Sequence variants of a nanobody against an IraD/Gp25-like domain-containing protein

The target was an IraD/Gp25-like domain-containing protein, represented by this sequence: MSSLAIKLPLVKDSADGFKTISSLRELIKQNLKMLLLTNKGERVMIPEYGVGMNRFLFSNYDESTFAKIENDILEQASIYMPVVDIIELSFLPSEFSPNGIIIKIAYTIPDIGMKDLLEFTI

The starting nanobody, numbered sequentially along its chain, was: EVQLVESGGGLVQPGGSLTLSCAASGFTVSSNKMAWYRQAPGKKRELVAYINPAGYPYYMKSVKGRFTISRDNAKNSVYLQMNSLRAEDTAVYYCAAYVRGDRNRYWGQGTLVTVSS

The predicted pose of the binder on its target:
């Protein structure tokens, strides 16, 4: 459903077309967040799907660990979310949690000509 | 049939430069995300850089500022210019393609880059 909705001529010169584009942006953002938070093996039919970000909560937060996470995110998005092109990815310590990480992912959605930002804390 | 053929690997001293090439067939490079990966001995294959269909590159932090990914649409080819090479860049380098409509990544056979004094 989501991939087909993105490909439909949803960009019309009407208020309904504008609302539909906003819904697609939110759906894509939620799908990308789901990809990051799903562990490999959780989807029985697609066992290689998922980054599993929560499993890194107790790792040492060094450059080697962030490089592995970044590589996995970029690979997973390239395979399972081809609708997006990631243009920047950063990891920052959370001020509200001693072990928390803020993930910021800037991406484009080329088929509808939009840019967006996914930001969340784990 | 999708095919990717890498070339340009070799032995180079630290601080040196090398250009890798990847000739693609069976699909159009400009319409698909193209990437370079590398695999050092005893390590998992890791992403180095990619170039999306719009032509925007992405570089992993370990190579940003030293490596440049580019493509030549007329030759249906992708390149990796590697400058300021370090011993830790020693690996087999693989060209990869994420062809739209296909969940499989396509791989070349790899080209060895050795950075050694």
């Amino acid at each position: 459903m989501s991939s087909l909705a993105i490909k439909l001529p949803l960009v019309k010169d009407s208020a309904d077309g504008f609302k539909t584009i906003s819904s697609l942006r939110e759906l894509i953002k939620q799908n990308l967040k789901m990809l990051l938070l799903t562990n490999k093996g959780e989807r029985v039919m697609i066992p290689e799907y998922g980054v599993g970000m929560n499993r890194f909560l107790f790792s040492n937060y060094d450059e080697s660990t962030f490089a592995k996470i970044e590589n996995d995110i970029l690979e997973q998005a390239s395979i399972y979310m081809p609708v997006v092109d990631i243009i920047e990815l950063s990891f920052l310590p959370s001020e509200f949690s001693p072990n928390g990480i803020i993930i910021k992912i800037a991406y484009t959605i080329p088929d509808i000509g939009m840019k967006d930002l996914l930001e969340f804390t784990i | 049939e999708v095919q990717l053929v890498e070339s340009g690997g070799g032995l180079v001293q630290p601080g040196g430069s090398l250009t890798l090439s990847c000739a693609a067939s069976g699909f159009t490079v400009s319409s698909n995300k193209m990437a370079w990966y590398r695999q050092a001995p005893g390590k998992k294959r890791e992403l180095v850089a990619y170039i999306n269909p719009a032509g925007y590159p992405y570089y992993m932090k370990s190579v940003k500022g030293r490596f440049t990914i580019s493509r030549d649409n007329a030759k249906n080819s992708v390149y990796l210019q590697m400058n300021s090479l370090r011993a830790e860049d020693t690996a087999v380098y693989y060209c990869a393609a994420y062809v739209r409509g296909d969940r499989n990544r396509y791989w070349g056979q790899g080209t060895l880059v050795t950075v050694s004094s």

All structures and outcomes described here were computed rather than measured, and real binding may differ.

Round 1 applied Y58F and R103Y to the starting design, the first baseline. Predicted affinity decreased sharply. In the binder's CDR2 loop, Tyr58 had hydrogen-bonded to target Glu70 and rested against Leu74 and the Ile86 to Glu88 strand, while CDR3 Arg103 had touched target Tyr80. Phenylalanine lacks the hydroxyl for that bond, but the variant could not be placed reliably, and either edit might have been responsible.

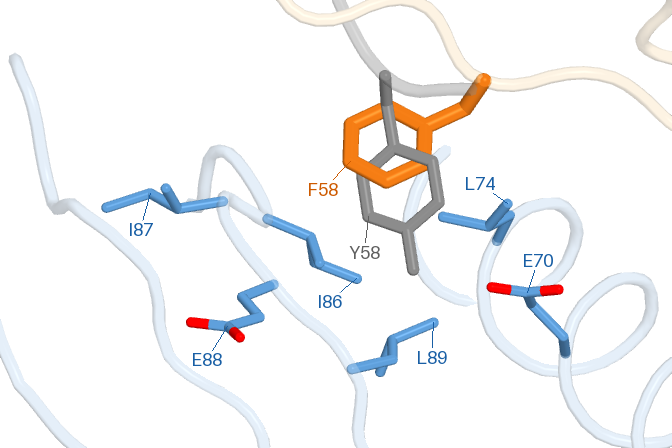
Y58F, with the old side chain gray, the new one orange and target residues, including Glu70 and Leu74, blue. Dashes in these pictures mark polar contacts in a single prediction; the text follows the consensus of the predictions, so the two can differ.

Round 2 paired Y50F with N52K in CDR2, and predicted affinity fell steeply. Binder Tyr50 had contacted target Leu74 and hydrogen-bonded to the Ile86 backbone, while binder Asn52 lay against target Asp85. Lysine might have complemented that acid, but its length may have been hard to accommodate. No dependable complex emerged to test the idea.

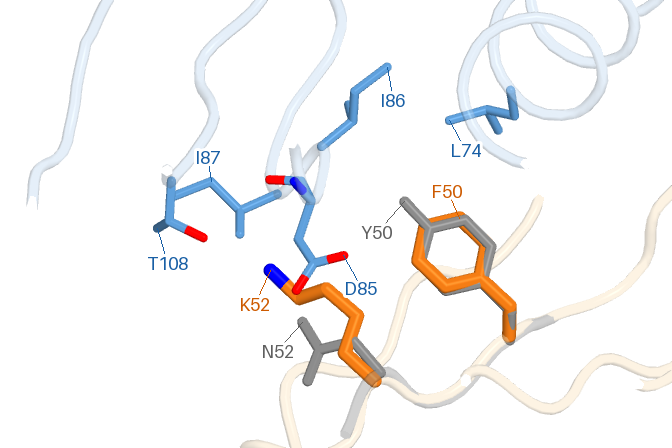
Y50F and N52K overlaid on the baseline pose, near target Leu74, Asp85 and Ile86.

In round 3, K33N and Y58V brought a large decrease in predicted affinity. Lys33 in CDR1 had hydrogen-bonded to target Ser78. The new binding mode was uncertain, but asparagine has less reach than lysine, and valine probably could not cover the target helix and strand as the Tyr58 ring had.

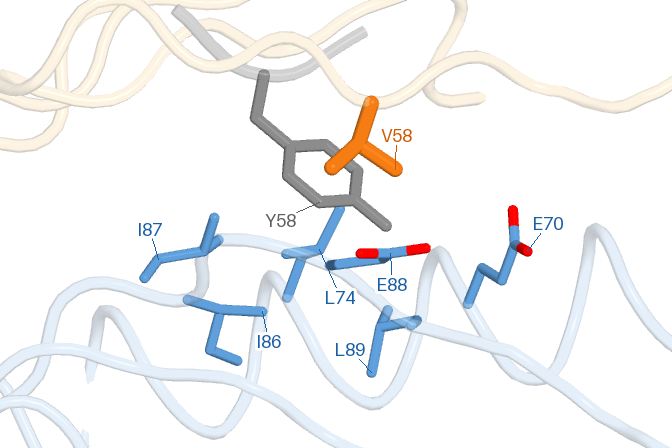
Y58V beside target Glu70, Leu74 and Ile86 to Leu89.

Round 4 tried N52R and R105E. Predicted affinity dropped heavily, and no clear pose was found. Arg105 in CDR3 had formed a salt bridge with target Glu75, so glutamate would have put like charges together. Arginine at binder position 52 may also have crowded the target strand.

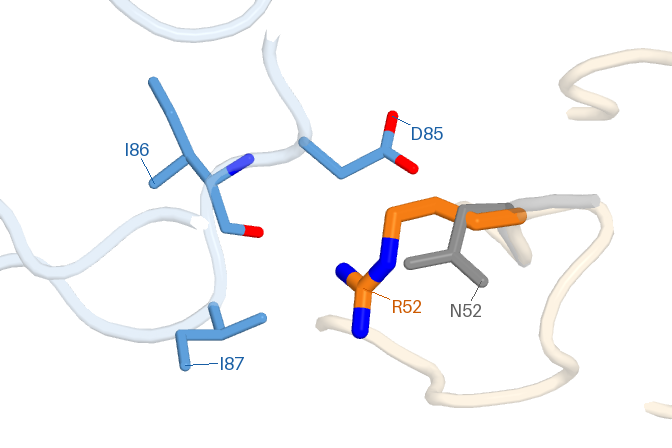
N52R overlaid on the baseline pose, near target Asp85, Ile86 and Ile87.

Round 5 combined P53H with R100S and greatly decreased predicted affinity. Binder Pro53 had only grazed target Asp85, whereas CDR3 Arg100 had made a salt bridge with target Asp111. Losing that charge pair was a plausible cost, as was altering CDR2 by removing its proline, but there was no reliable structure to consult.

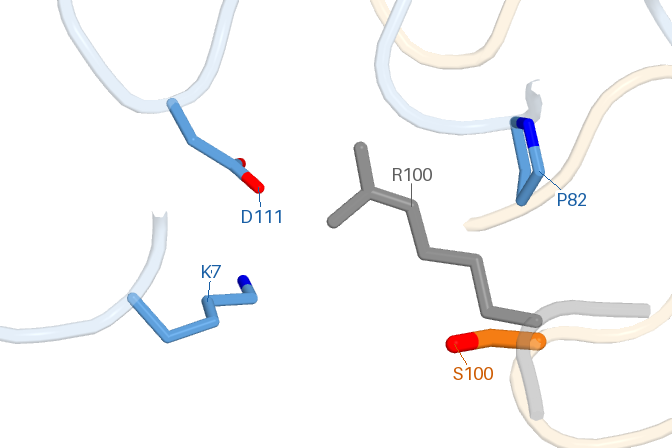
R100S overlaid on the baseline pose, near target Lys7, Pro82 and Asp111.

Round 6 made V99L and R105I in CDR3, and predicted affinity increased. Binder residue 99 had no persistent target contact before or after. Ile105 exchanged the salt bridge to target Glu75 for packing against Ile79, which binder Arg103 now also reached. Nonpolar contact appeared to suit this part of the target helix, although Leu99 may have helped indirectly. Both edits entered the baseline.

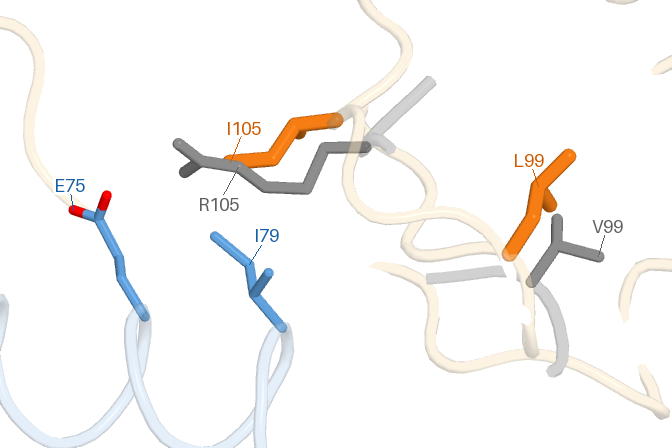
R105I and V99L with target Glu75 and Ile79.

With R103G and I105R in round 7, predicted affinity decreased severely. Binder Arg103 had lain against target Ile46, Ile79 and Tyr80, and binder Ile105 against Ile79. The edits removed one side chain from this hydrophobic patch and made the other charged, and glycine may also have loosened CDR3. The variant had no convincing pose.

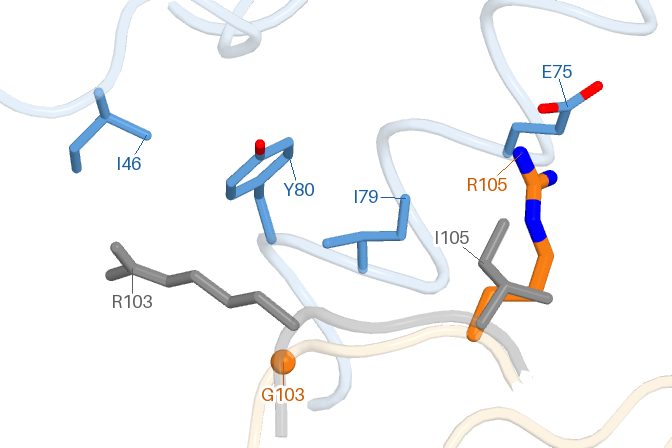
R103G and I105R overlaid on the baseline pose, near target Ile46, Glu75, Ile79 and Tyr80.

Round 8 introduced Y58V and I105H. A large decrease in predicted affinity followed, with the binder's placement unresolved. Valine could not keep Tyr58's hydrogen bond to target Glu70, and histidine offered target Ile79 a more polar partner. Both variants carrying Y58V had now fared badly, suggesting a need for the ring without isolating it.

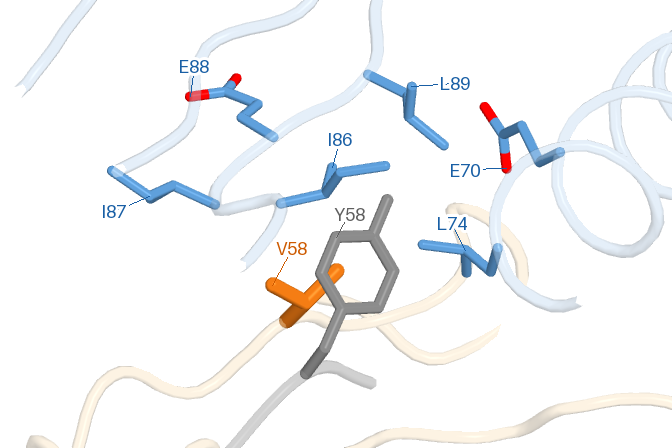
Y58V among target Glu70, Leu74, Ile86 and Glu88.

In round 9, Y50M and I105V increased predicted affinity. Binder Met50 kept the contact with target Leu74 but gave up the hydrogen bond to the Ile86 backbone, and the smaller Val105 still reached target Ile79. Binder Lys33 traded packing on target Ser78 for a salt bridge with Asp85, and binder Arg100 gained contact with target Pro82. These gains may have outweighed the lost bond. Both edits were carried forward.

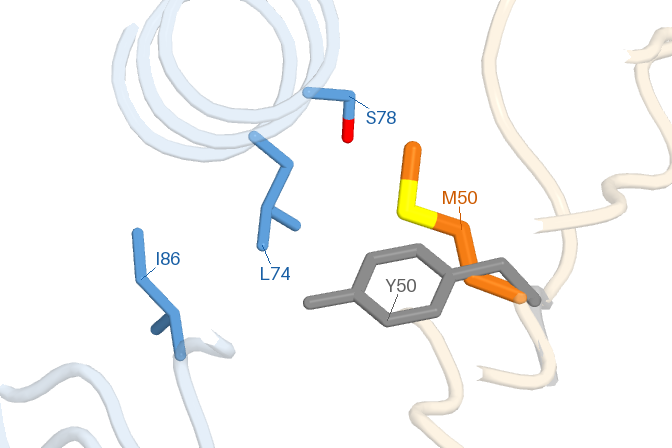
Y50M beside target Leu74, Ser78 and Ile86.

Round 10 tested R103G and V105Q, which decreased predicted affinity. Binder Arg103 had covered target Ile79 and Tyr80, but glycine only brushed Ile79. Gln105 still touched that isoleucine, though with a more polar side chain. Binder Arg100 lost its contact with target Pro82, and a new salt bridge from framework Arg45 to target Glu75 apparently did not compensate.

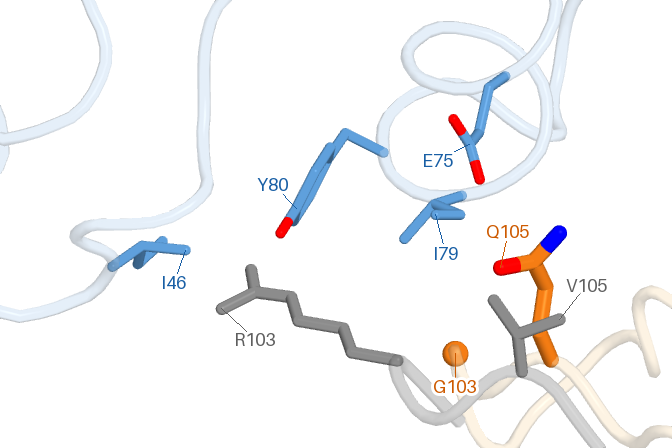
R103G and V105Q with target Ile46, Glu75, Ile79 and Tyr80.

Round 11 made M50Y and P57I in CDR2. Predicted affinity increased, and the binder shifted on the target. The restored Tyr50 contacted target Leu74 and now hydrogen-bonded to Ser78. Binder Lys33 regained packing on Ser78 and added hydrogen bonds to the target backbone at Pro82 and Val84. In exchange, framework Leu47 lost its backbone hydrogen bond to target Asn71 and its contact with Leu74, and binder Asn52 lost a hydrogen bond to target Asp85. Neither residue at position 57 made lasting target contact, so any benefit from replacing proline was presumably through loop shape. This variant became the baseline.

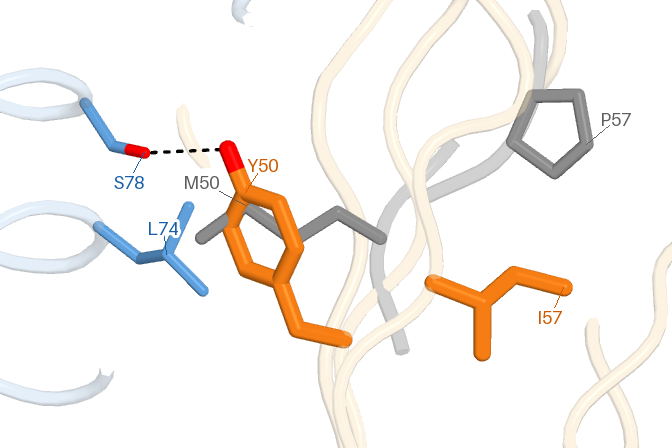
M50Y and P57I with target Leu74 and Ser78.

Round 12, with K33R and A54Y, left predicted affinity essentially unchanged. Binder Arg33 kept the salt bridge to target Asp85 and the hydrogen bond to the Pro82 backbone, but not the one to Val84. Binder Tyr54 packed against target Ile87, which alanine had scarcely reached. The effects may have been small or offsetting, and neither edit was kept.

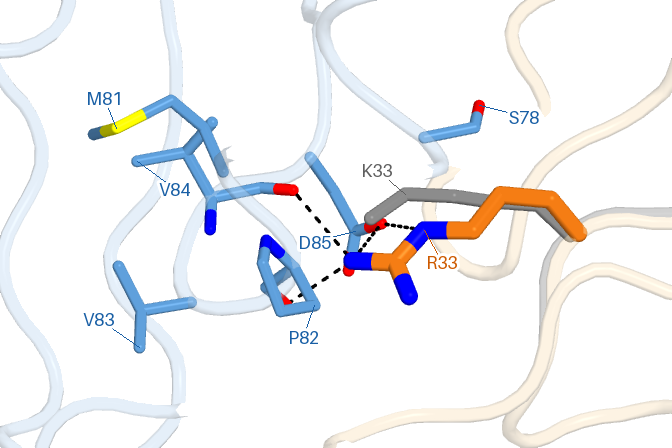
K33R near target Ser78, Pro82, Val84 and Asp85.

After G101R and R103S in round 13, predicted affinity was about the same. Binder Gly101 had skimmed target Lys7 and Pro82, and arginine found no stable partner there. Ser103 replaced packing on target Tyr80 with a hydrogen bond to the Ile79 backbone, perhaps an even trade that glycine's missing side chain could not have offered. The baseline was retained.

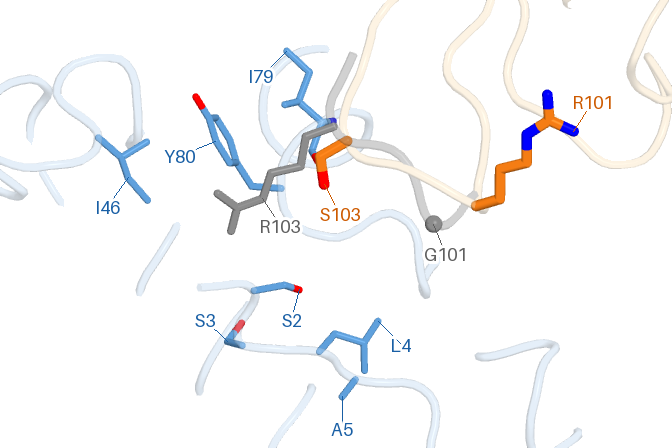
R103S and G101R with target Ser2 to Ala5, Ile46, Ile79 and Tyr80.

Round 14 joined N52Y to G101N, and predicted affinity decreased sharply. In the baseline, binder Asn52 hydrogen-bonded to the backbone of target Ile86, while Gly101 made only marginal contact. The variant gave no trustworthy complex. Lysine, arginine and tyrosine at position 52 had all accompanied large losses, hinting at limited room, although each came with a second edit.

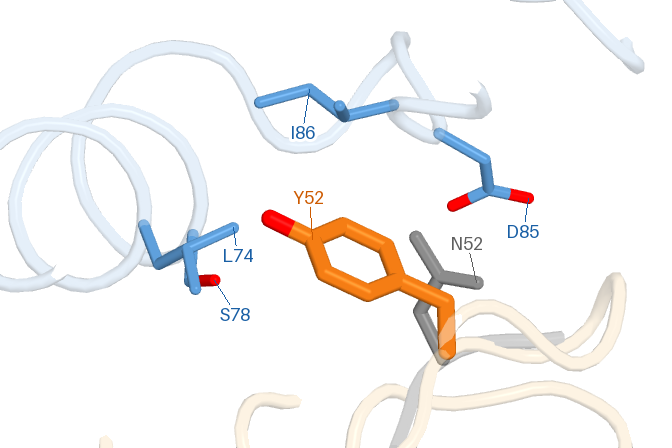
N52Y overlaid on the baseline pose, near target Leu74, Ser78, Asp85 and Ile86.

In round 15, Y98Q and L99K caused a steep fall in predicted affinity. Tyr98 in CDR3 had rested on target Ser78 and Ile79, and glutamine probably could not replace its broad ring. Binder Leu99 had no regular target partner, so contacts could not explain any effect of lysine there. The new pose remained uncertain.

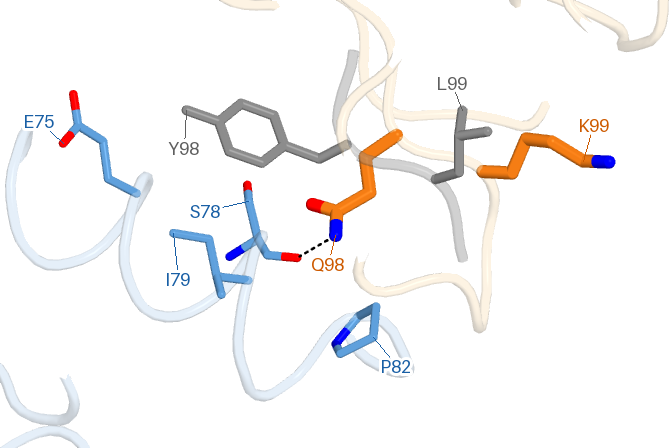
Y98Q and L99K with target Glu75, Ser78, Ile79 and Pro82.

Round 16 combined K33F with G101R. Predicted affinity decreased greatly, leaving no well-defined pose. Phenylalanine could supply neither Lys33's salt bridge to target Asp85 nor its hydrogen bonds to the Pro82 and Val84 backbone. Since G101R had been tolerated alongside R103S, K33F was the likelier cause.

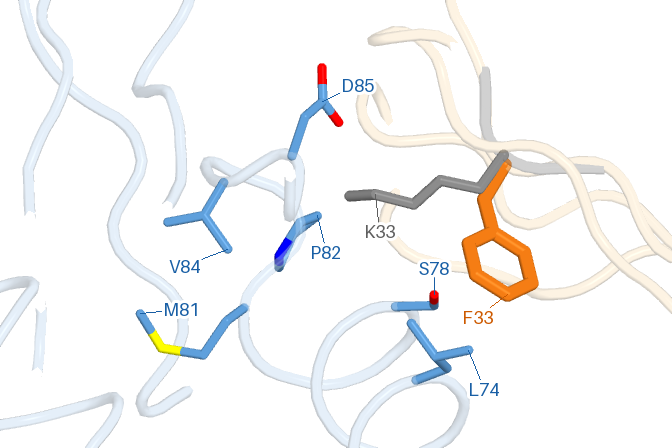
K33F overlaid on the baseline pose, near target Ser78, Pro82, Val84 and Asp85.

The best design overall came from round 11. It differed from the start by P57I, V99L and R105V, with a confidently modelled interface and far higher predicted affinity. Its sequence was: EVQLVESGGGLVQPGGSLTLSCAASGFTVSSNKMAWYRQAPGKKRELVAYINPAGYIYYMKSVKGRFTISRDNAKNSVYLQMNSLRAEDTAVYYCAAYLRGDRNVYWGQGTLVTVSS

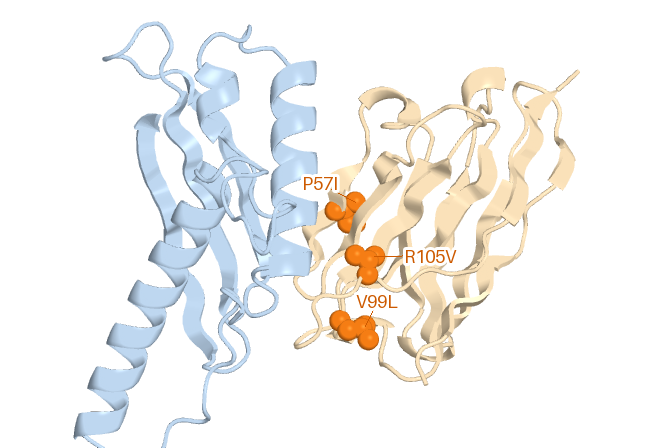
The final complex, with the target pale blue, the binder pale orange and side chains that differ from the start as orange spheres.

For this target, the predictions favored aromatic cover of the helix running from Glu70 to Ile79. Binder Tyr37, Tyr50 and Tyr56 packed there and hydrogen-bonded to target Glu75, Ser78 and Glu70, respectively, while binder Tyr58 and Tyr98 added further packing. Tyr56 also lay across the target strand from Ile86 to Leu89. Position 50 accepted methionine too, and position 105 did best with valine or isoleucine against target Ile79.

Around that core, the predictions favored a positive side chain at binder position 33 for target Asp85 and the nearby backbone, a compact asparagine at 52, and arginine at 100 for target Asp111. Position 103 accommodated arginine or serine. Because edits came in pairs, the warnings are inferences: avoid uncharged residues at 33 or 100, bulk at 52, loss of tyrosine at 58 or 98, glycine or tyrosine at 103, and polar or charged side chains at 105.